Nanobody variants against a Flavobacteriales phosphoribosylpyrophosphate synthetase

The target was phosphoribosylpyrophosphate synthetase from Flavobacteriales, possibly a single domain of it.

Target sequence: MNTEEPINEPINYDTVTEAMEDLRKKGYDAQFTYEEEAGCLICKSPIMQLSPEHFRIDHVYRFEGITDPGDSMILYAVSSTDNKTKGTVLNAYGVDSDPRVSKLMAQLKPRH

Starting nanobody, numbered sequentially: EVQLVESGGGLVQAGESLRLSCAASGSTSNIFLMGWYRQPPGKQREGVAAIFSYGGAKYAESVKGRFAISKANAKNTVYLQMNSLRPEDTAVYYCKVLTYGGDYWGQGTQVTVSS

Folding the sequences together gives this model.
């Protein structure tokens, strides 16, 4: 299945949860989380590692709030180069980010 | 699939303290963030404090220095210590848990601060 999307996203989401739900409907159903023992981002169903060699960033969504401590989030939509896997990565944005996740995501290339 | 149980609200006088608790149960292995929101009378819900799974905490400006959020990972429980309470802190306080799969909200607990 070829589901490559342009990085330009025409839909604005009000919340990170809304964005995650819509992305799941569009096939971004793998959830990559940081695994401390492995030192990498892993999806558990199926078990797979998010690797810079085999994944690209399709979209980046930023959620910024002035008054809400949980509003500053960044959500990445990623897909594998073989187009078989699509998923998401979530992090806090700014000074509250998990730098281990930010460092790993910086290694991925965007789709053009 | 996450259930949240809040406790610790009540009626206090200005300058007093309260401690809120929120215990999460169910599918808790993928929690990203636990936190507190509040809805003052006649106002929209606003964020108060949050604590990330990796340990960072964030606060609304109006509560910095007075409120402290903490967690007990073994119990999947988040606490909000509210010191030096003011009448404007009167609100229904809601626990929120953000997982990598979505968010969950508690039923709310009333905090009333009299002058």
């Amino acid at each position: 299945m070829n589901t490559e999307e342009p990085i330009n996203e025409p839909i604005n989401y009000d919340t990170v949860t809304e964005a995650m739900e819509d992305l799941r409907k569009k096939g971004y159903d793998a959830q990559f989380t940081y695994e401390e023992e492995a030192g990498c981002l892993i999806c558990k169903s199926p078990i797979m590692q998010l690797s810079p060699e085999h994944f690209r960033i399709d979209h980046v969504y930023r959620f910024e709030g002035i008054t809400d401590p949980g509003d500053s989030m960044i959500l990445y939509a990623v897909s594998s180069t073989d187009n078989k896997t699509k998923g998401t990565v979530l992090n806090a944005y700014g000074v509250d980010s998990d730098p281990r996740v930010s460092k790993l995501m910086a290694q991925l290339k965007p789709r053009h | 699939e996450v259930q949240l149980v809040e406790s610790g609200g009540g009626l206090v006088q200005a300058g007093e303290s309260l401690r809120l608790s929120c215990a999460a149960s169910g599918s808790t292995s993928n929690i990203f963030l636990m936190g507190w929101y509040r809805q003052p009378p006649g106002k929209q819900r606003e964020g108060v404090a949050a604590i990330f799974s990796y340990g960072g905490a964030k606060y609304a400006e109006s509560v910095k220095g007075r409120f402290a959020i903490s967690k007990a990972n073994a119990k999947n429980t988040v606490y909000l210590q509210m010191n030096s309470l003011r009448p404007e802190d009167t609100a229904v306080y809601y626990c929120k848990v953000l997982t990598y799969g979505g968010d969950y909200w508690g039923q709310g607990t009333q905090v009333t601060v009299s002058s």

Nothing was measured in the laboratory, and all structures and binding effects were computational predictions.

The first variant was p.Tyr54Glu/p.Gly101Tyr/p.Asp103Phe. In the binder's CDR2, Tyr54 had hydrogen-bonded to the backbone of target Asp96 and lain against Ser97 and Asp98. In CDR3, Gly101 had grazed target Arg24 and Gln31, and Asp103 had hydrogen-bonded to target Thr17. The swaps rendered the binder far less potent in predicted binding, with no reliable pose. Glutamate beside an acidic loop was a plausible cause, though not an isolated one.

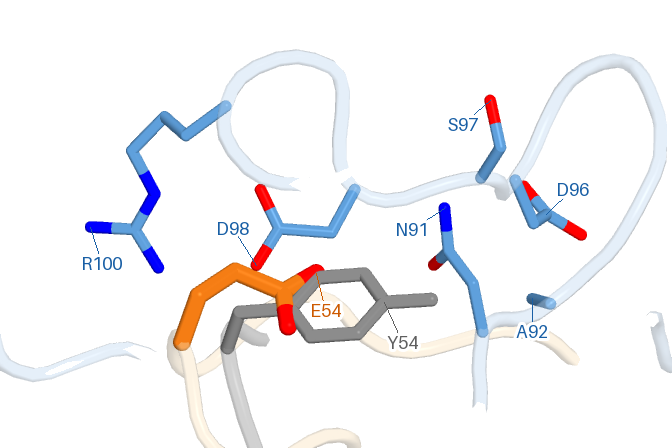
Swap p.Tyr54Glu near target Asp96, Ser97 and Asp98, with the old side chain gray, the new one orange and target residues blue. These views use one predicted model apiece and draw its polar contacts as dashes; the text goes by what most predictions agree on, which may be fewer bonds.

Also made from the starting nanobody was p.Tyr54Leu/p.Lys58Arg/p.Tyr100Leu. Besides Tyr54, it replaced CDR2 Lys58, which had rested on target Pro69 and formed a salt bridge with Asp96, and CDR3 Tyr100, which had covered target Thr33 and Leu90. Under these swaps, predicted affinity moved sharply downward and the complex could not be placed with confidence. Losing both tyrosines may have removed too much contact surface.

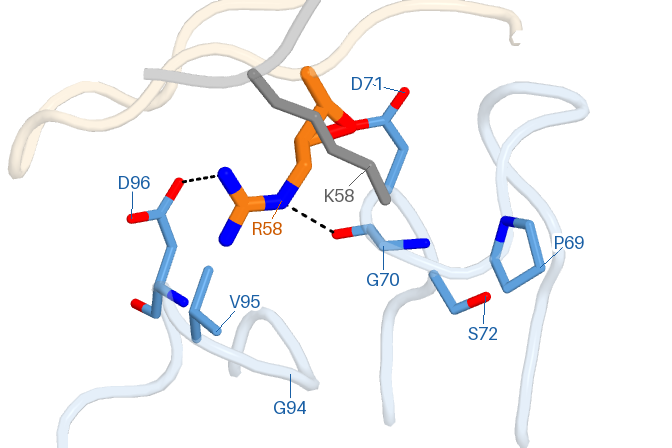
Swap p.Lys58Arg near target Pro69, Ser72 and Asp96.

Variant p.Gly102Ser altered a CDR3 glycine that had only brushed target Thr17 and Met20. Modelled against the target, it showed a gain in affinity and became the working design. Serine made the same faint contacts, so these did not explain the gain. It may have steadied the loop, being less flexible than glycine.

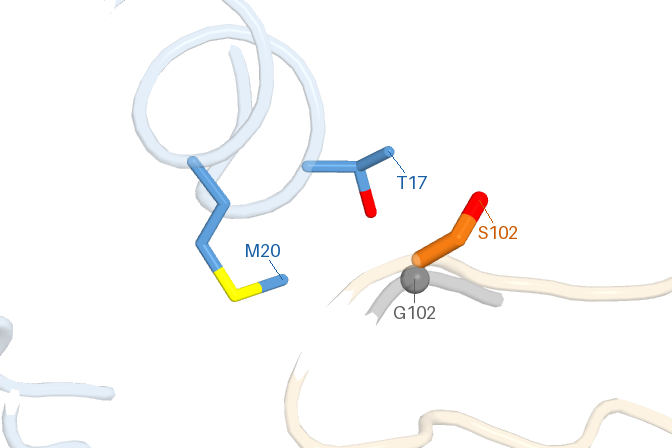
Swap p.Gly102Ser beside target Thr17 and Met20.

In p.Ala57Thr/p.Lys58Arg, both swaps lay in CDR2, where Ala57 had made no lasting target contact and Lys58 had paired with target Asp96. They rendered the binder more potent in predicted binding and were carried forward. Arg58 kept the salt bridge and added hydrogen bonds to the backbone of target Ser72 and Tyr93, while Thr57 just reached Asp96. Packing between binder position 58 and target Pro69 was lost, as was that between binder Phe52 and target Asp96. Arginine's broad, donor-rich tip probably suited this site, although neither swap was tried alone.

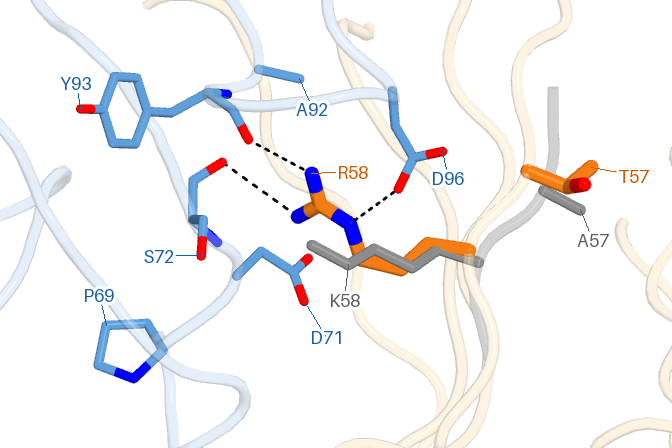
Swaps p.Ala57Thr/p.Lys58Arg with target Ser72, Tyr93 and Asp96.

Next, p.Tyr100Leu was made by itself. In the working design, Tyr100 had lain across target Gln31, Thr33 and Leu90. Under this swap, computed affinity moved far downward, and no dependable pose emerged. Leucine offered neither a flat ring nor a polar group, and so may have matched this partly polar patch poorly.

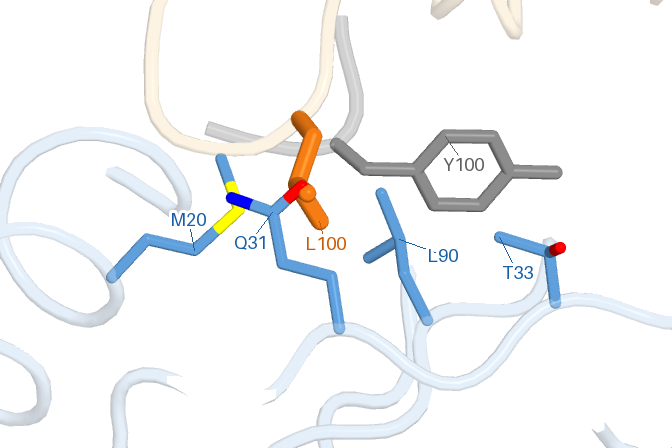
Swap p.Tyr100Leu, overlaid on the earlier design's pose, near target Gln31, Thr33 and Leu90.

Variant p.Asp103Ser replaced the CDR3 aspartate that had touched and hydrogen-bonded to target Thr17. Modelled against the target, it showed essentially no change in affinity and was not adopted. Serine kept both interactions, which suggested that a small hydrogen-bonding group was enough and the negative charge was dispensable.

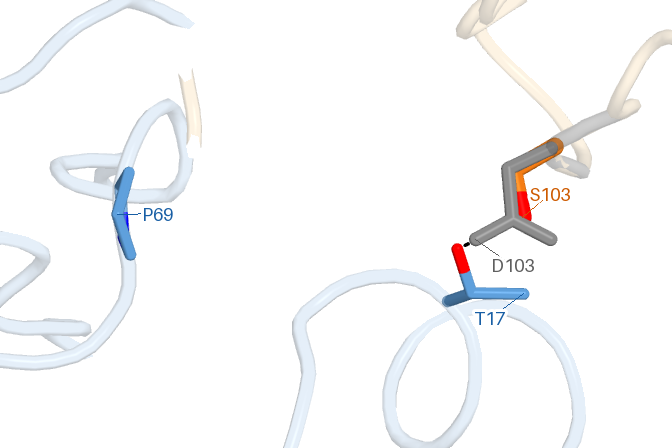
Swap p.Asp103Ser with target Thr17 and Pro69.

Variant p.Lys96Gln/p.Leu98Asp/p.Ser102Thr lay entirely in CDR3. Binder Lys96 had held no steady contact, Leu98 had nestled against target Val16 and Met73, and Ser102 had skimmed target Thr17, Met20 and Glu21. The swaps rendered the binder much less potent in predicted binding, leaving its placement uncertain. Putting a charge against hydrophobic side chains at position 98 seemed the likeliest cause, but the other swaps could have contributed.

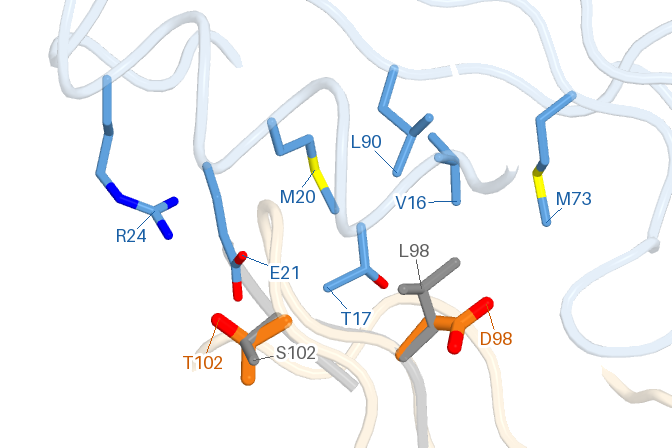
Swaps p.Leu98Asp/p.Ser102Thr, overlaid on the earlier design's pose, near target Val16, Thr17, Met20 and Met73.

In p.Leu33Met/p.Tyr100Thr/p.Asp103Ser, the old residues were CDR1 Leu33, marginally in contact with target Met73, Tyr100 on the target's Gln31, Thr33 and Leu90, and Asp103 on target Thr17. Under these swaps, predicted affinity moved upward, and this became the working design. Thr100 gave up Thr33 and Leu90 but hydrogen-bonded to Gln31, Ser103 kept the bond to Thr17, and Met33 grazed target Gly70. Elsewhere, binder Arg58 gained a hydrogen bond to the backbone of target Pro69, and binder Lys96 formed a salt bridge with target Asp71. Threonine's hydroxyl may have supplied what leucine could not, and the binder may have settled differently, but no single swap could be credited.

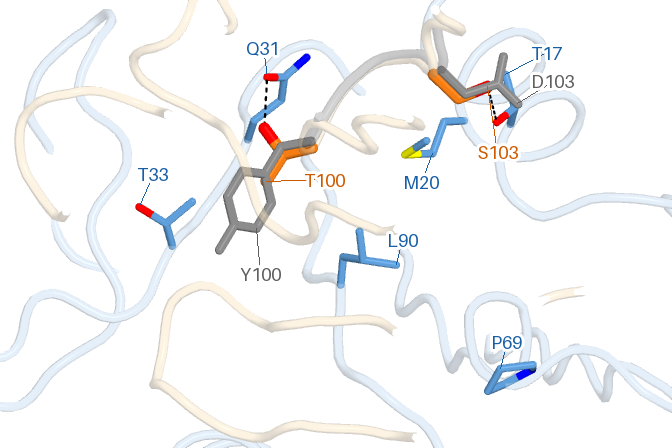
Swaps p.Tyr100Thr/p.Asp103Ser with target Thr17, Gln31, Thr33 and Leu90.

Variant p.Tyr54Asn changed only the CDR2 tyrosine that had bonded to the backbone of target Asp96 and rested on Ser97 and Asp98. Modelled against the target, it showed a large loss in affinity. Asparagine made only glancing contact with those residues. It was probably too short to reproduce either the hydrogen bond or the ring's packing.

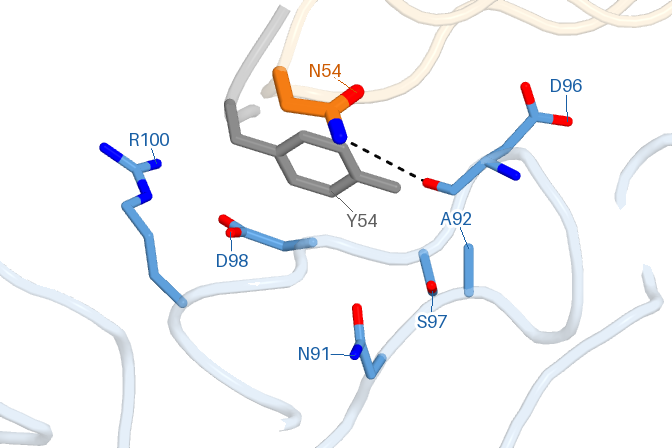
Swap p.Tyr54Asn beside target Asp96, Ser97 and Asp98.

Swap p.Thr57Lys replaced a CDR2 residue at the fringe of target Asp96. It rendered the binder neither more nor less potent in predicted binding, and the working design kept threonine. Lysine stayed at the fringe and formed no salt bridge, although framework Tyr37 picked up contact with target Asp71. The position seemed too peripheral for the added charge to matter.

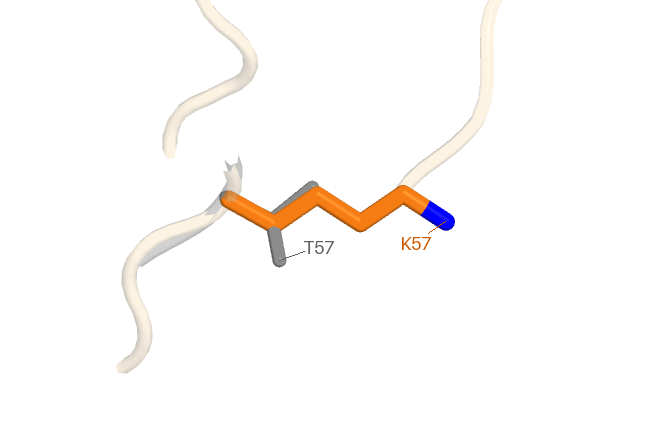
Swap p.Thr57Lys, with no target residue near enough to be drawn.

Swap p.Ser102Leu returned to the CDR3 serine that had lightly touched target Thr17, Met20 and Glu21. Under it, computed affinity moved downward. Leucine only brushed Thr17 and Met20, gaining no real packing for its extra bulk. Together with the glycine result, this suggested that a small polar side chain suited the loop here.

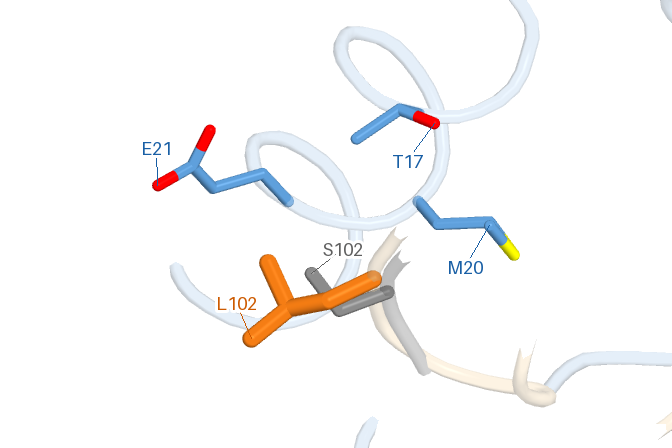
Swap p.Ser102Leu near target Thr17, Met20 and Glu21.

Variant p.Phe32His/p.Phe52Glu replaced CDR1 Phe32, which had sat on target Met73, Leu90 and Asn91, and CDR2 Phe52, which had sat on target Met73 and Ala92. Modelled against the target, it showed a large loss in affinity and gave no trustworthy pose. Both rings had covered a mostly hydrophobic strand surface that polar replacements would be expected to fit badly, though their separate effects remained unknown.

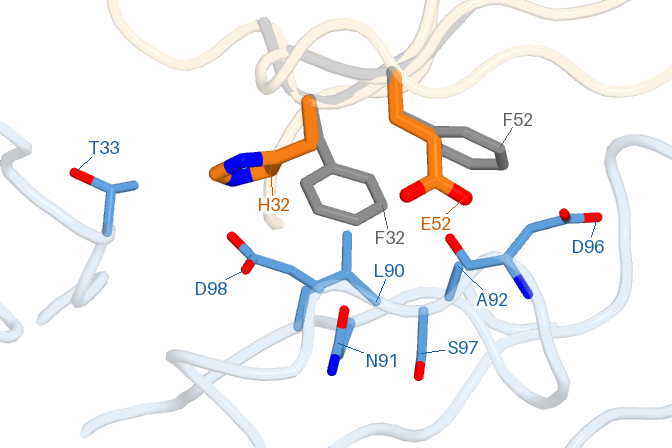
Swaps p.Phe32His/p.Phe52Glu, overlaid on the earlier design's pose, near target Leu90, Asn91 and Ala92.

In p.Tyr54Trp/p.Thr100Met/p.Gly101Asp, each old residue had made a hydrogen bond: Tyr54 to the backbone of target Asp96, Thr100 to target Gln31, and Gly101, through its own backbone, to target Arg24. The swaps rendered the binder far less potent in predicted binding. Trp54 packed against target Ala92, Ser97 and Asp98, and Met100 against target Gln31, Thr33 and Leu90, but neither kept its predecessor's hydrogen bond. Asp101 retained the backbone bond and added a salt bridge to Arg24 and a hydrogen bond to Gln31. Meanwhile, binder Leu98 lost contact with target Met73 and Leu90. The new interactions apparently did not repay the lost bonds and hydrophobic packing.

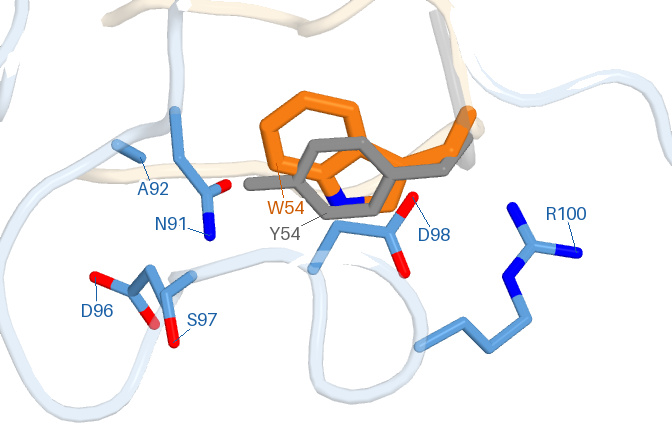
Swap p.Tyr54Trp with target Ala92, Asp96, Ser97 and Asp98.

Variant p.Arg58Gln/p.Thr99Ser came next. Arg58 had bonded to the backbone of target Pro69, Ser72 and Tyr93 and formed the salt bridge with Asp96, whereas CDR3 Thr99 had only skimmed target Met20 and Leu90. Under these swaps, predicted affinity moved steeply downward, without a well-defined pose. Glutamine, shorter and uncharged, probably could not sustain arginine's network, although the serine's share was not tested.

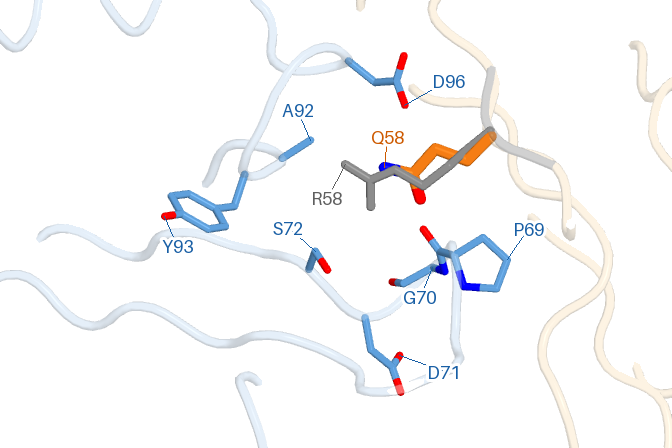
Swap p.Arg58Gln, overlaid on the earlier design's pose, near target Pro69, Ser72, Tyr93 and Asp96.

Variant p.Tyr54Glu/p.Thr100Gln replaced the tyrosine on the target's Asp96 to Asp98 loop and the threonine bonded to target Gln31. Modelled against the target, it showed a large loss in affinity, and its pose was unreliable. As in the first variant, glutamate may have been repelled by the loop's aspartates. Glutamine at position 100 could not be judged separately.

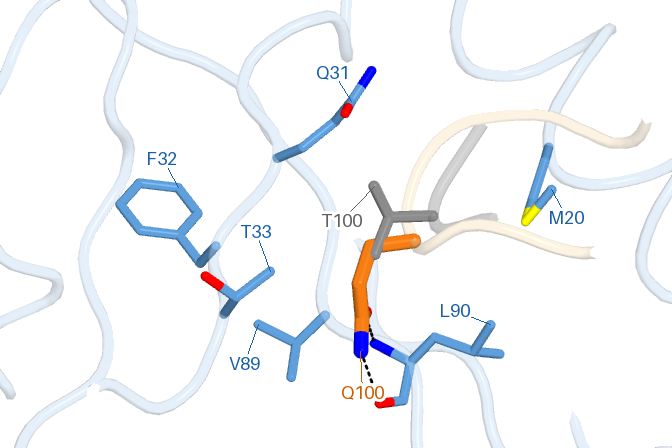
Swap p.Thr100Gln near target Gln31, Thr33 and Leu90.

Variant p.Asn30His/p.Thr57His/p.Ser103Asn involved all three CDRs. Asn30 had hydrogen-bonded to target Gln31, Thr57 had grazed target Asp96, and Ser103 had hydrogen-bonded to target Thr17. The swaps rendered the binder much less potent in predicted binding, and no convincing pose was found. Since position 57 had tolerated lysine, disturbed hydrogen-bond geometry at position 30 or 103 seemed the more likely cause.

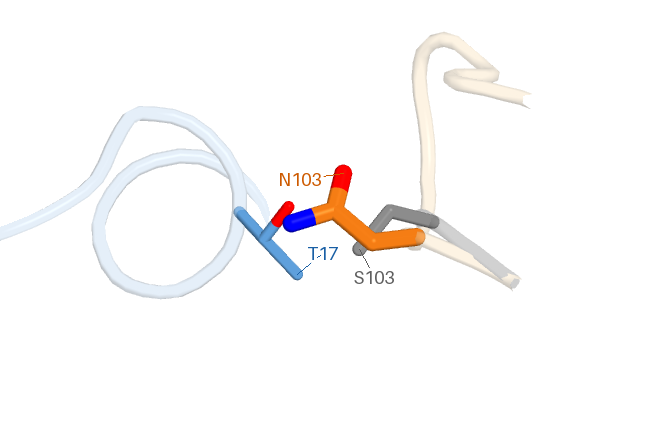
Swap p.Ser103Asn, overlaid on the earlier design's pose, beside target Thr17.

Swap p.Leu98Asn changed the CDR3 leucine that had fitted against target Val16, Met73 and Leu90. Under it, computed affinity moved far downward and the binder had no reliable placement. Asparagine is close to leucine in size but polar, so this result, like the earlier one involving aspartate, pointed to a need for a hydrophobic side chain.

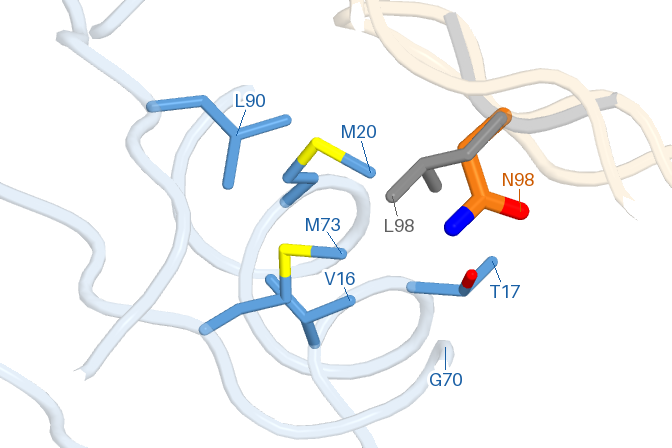
Swap p.Leu98Asn, overlaid on the earlier design's pose, near target Val16, Met73 and Leu90.

The best design overall was the working design carrying p.Leu33Met/p.Ala57Thr/p.Lys58Arg/p.Tyr100Thr/p.Gly102Ser/p.Asp103Ser. It was predicted to bind far better than the starting nanobody, with a confidently modelled interface.

Final sequence: EVQLVESGGGLVQAGESLRLSCAASGSTSNIFMMGWYRQPPGKQREGVAAIFSYGGTRYAESVKGRFAISKANAKNTVYLQMNSLRPEDTAVYYCKVLTTGSSYWGQGTQVTVSS

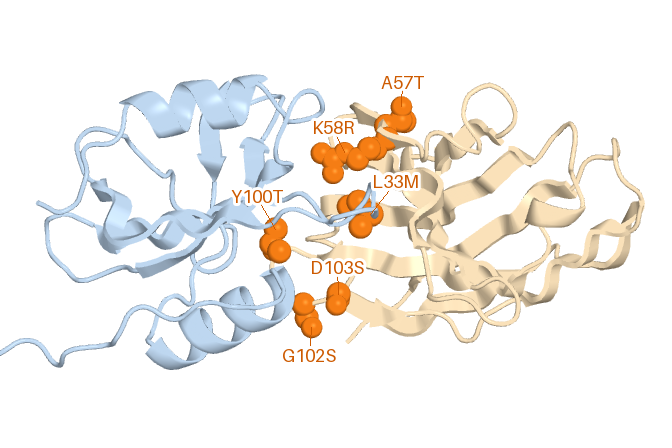
The whole final complex, with the target pale blue, the binder pale orange and side chains that differ from the start as orange spheres.

For this target, the predictions favored a hydrophobic center, with binder Phe32, Phe52 and Leu98 covering the patch formed by target Val16, Met73, Leu90 and Ala92. At the target's acidic loops, they favored tyrosine at binder position 54, to pack and bond to the Asp96 backbone, and arginine at 58, to pair with Asp96 and bond to nearby backbone. Binder Lys96 and Tyr37 completed that side, with a salt bridge to target Asp71 and hydrogen bonds to target Asp68 and Asp71, respectively.

Around the rim, the predictions favored small residues, most able to hydrogen-bond: binder Asn30 and Thr100 to target Gln31, the Gly101 backbone to target Arg24, and serine or aspartate at 103 to target Thr17. Serine was preferred at binder position 102, and position 57 accepted either threonine or lysine. The predictions disfavored a polar residue at 98, asparagine at 54, and leucine at 100 or 102. On the weaker evidence of combined swaps, they also disfavored polar replacements for the phenylalanines, the other replacements tried for Tyr54, and removal of the positive charge at 58.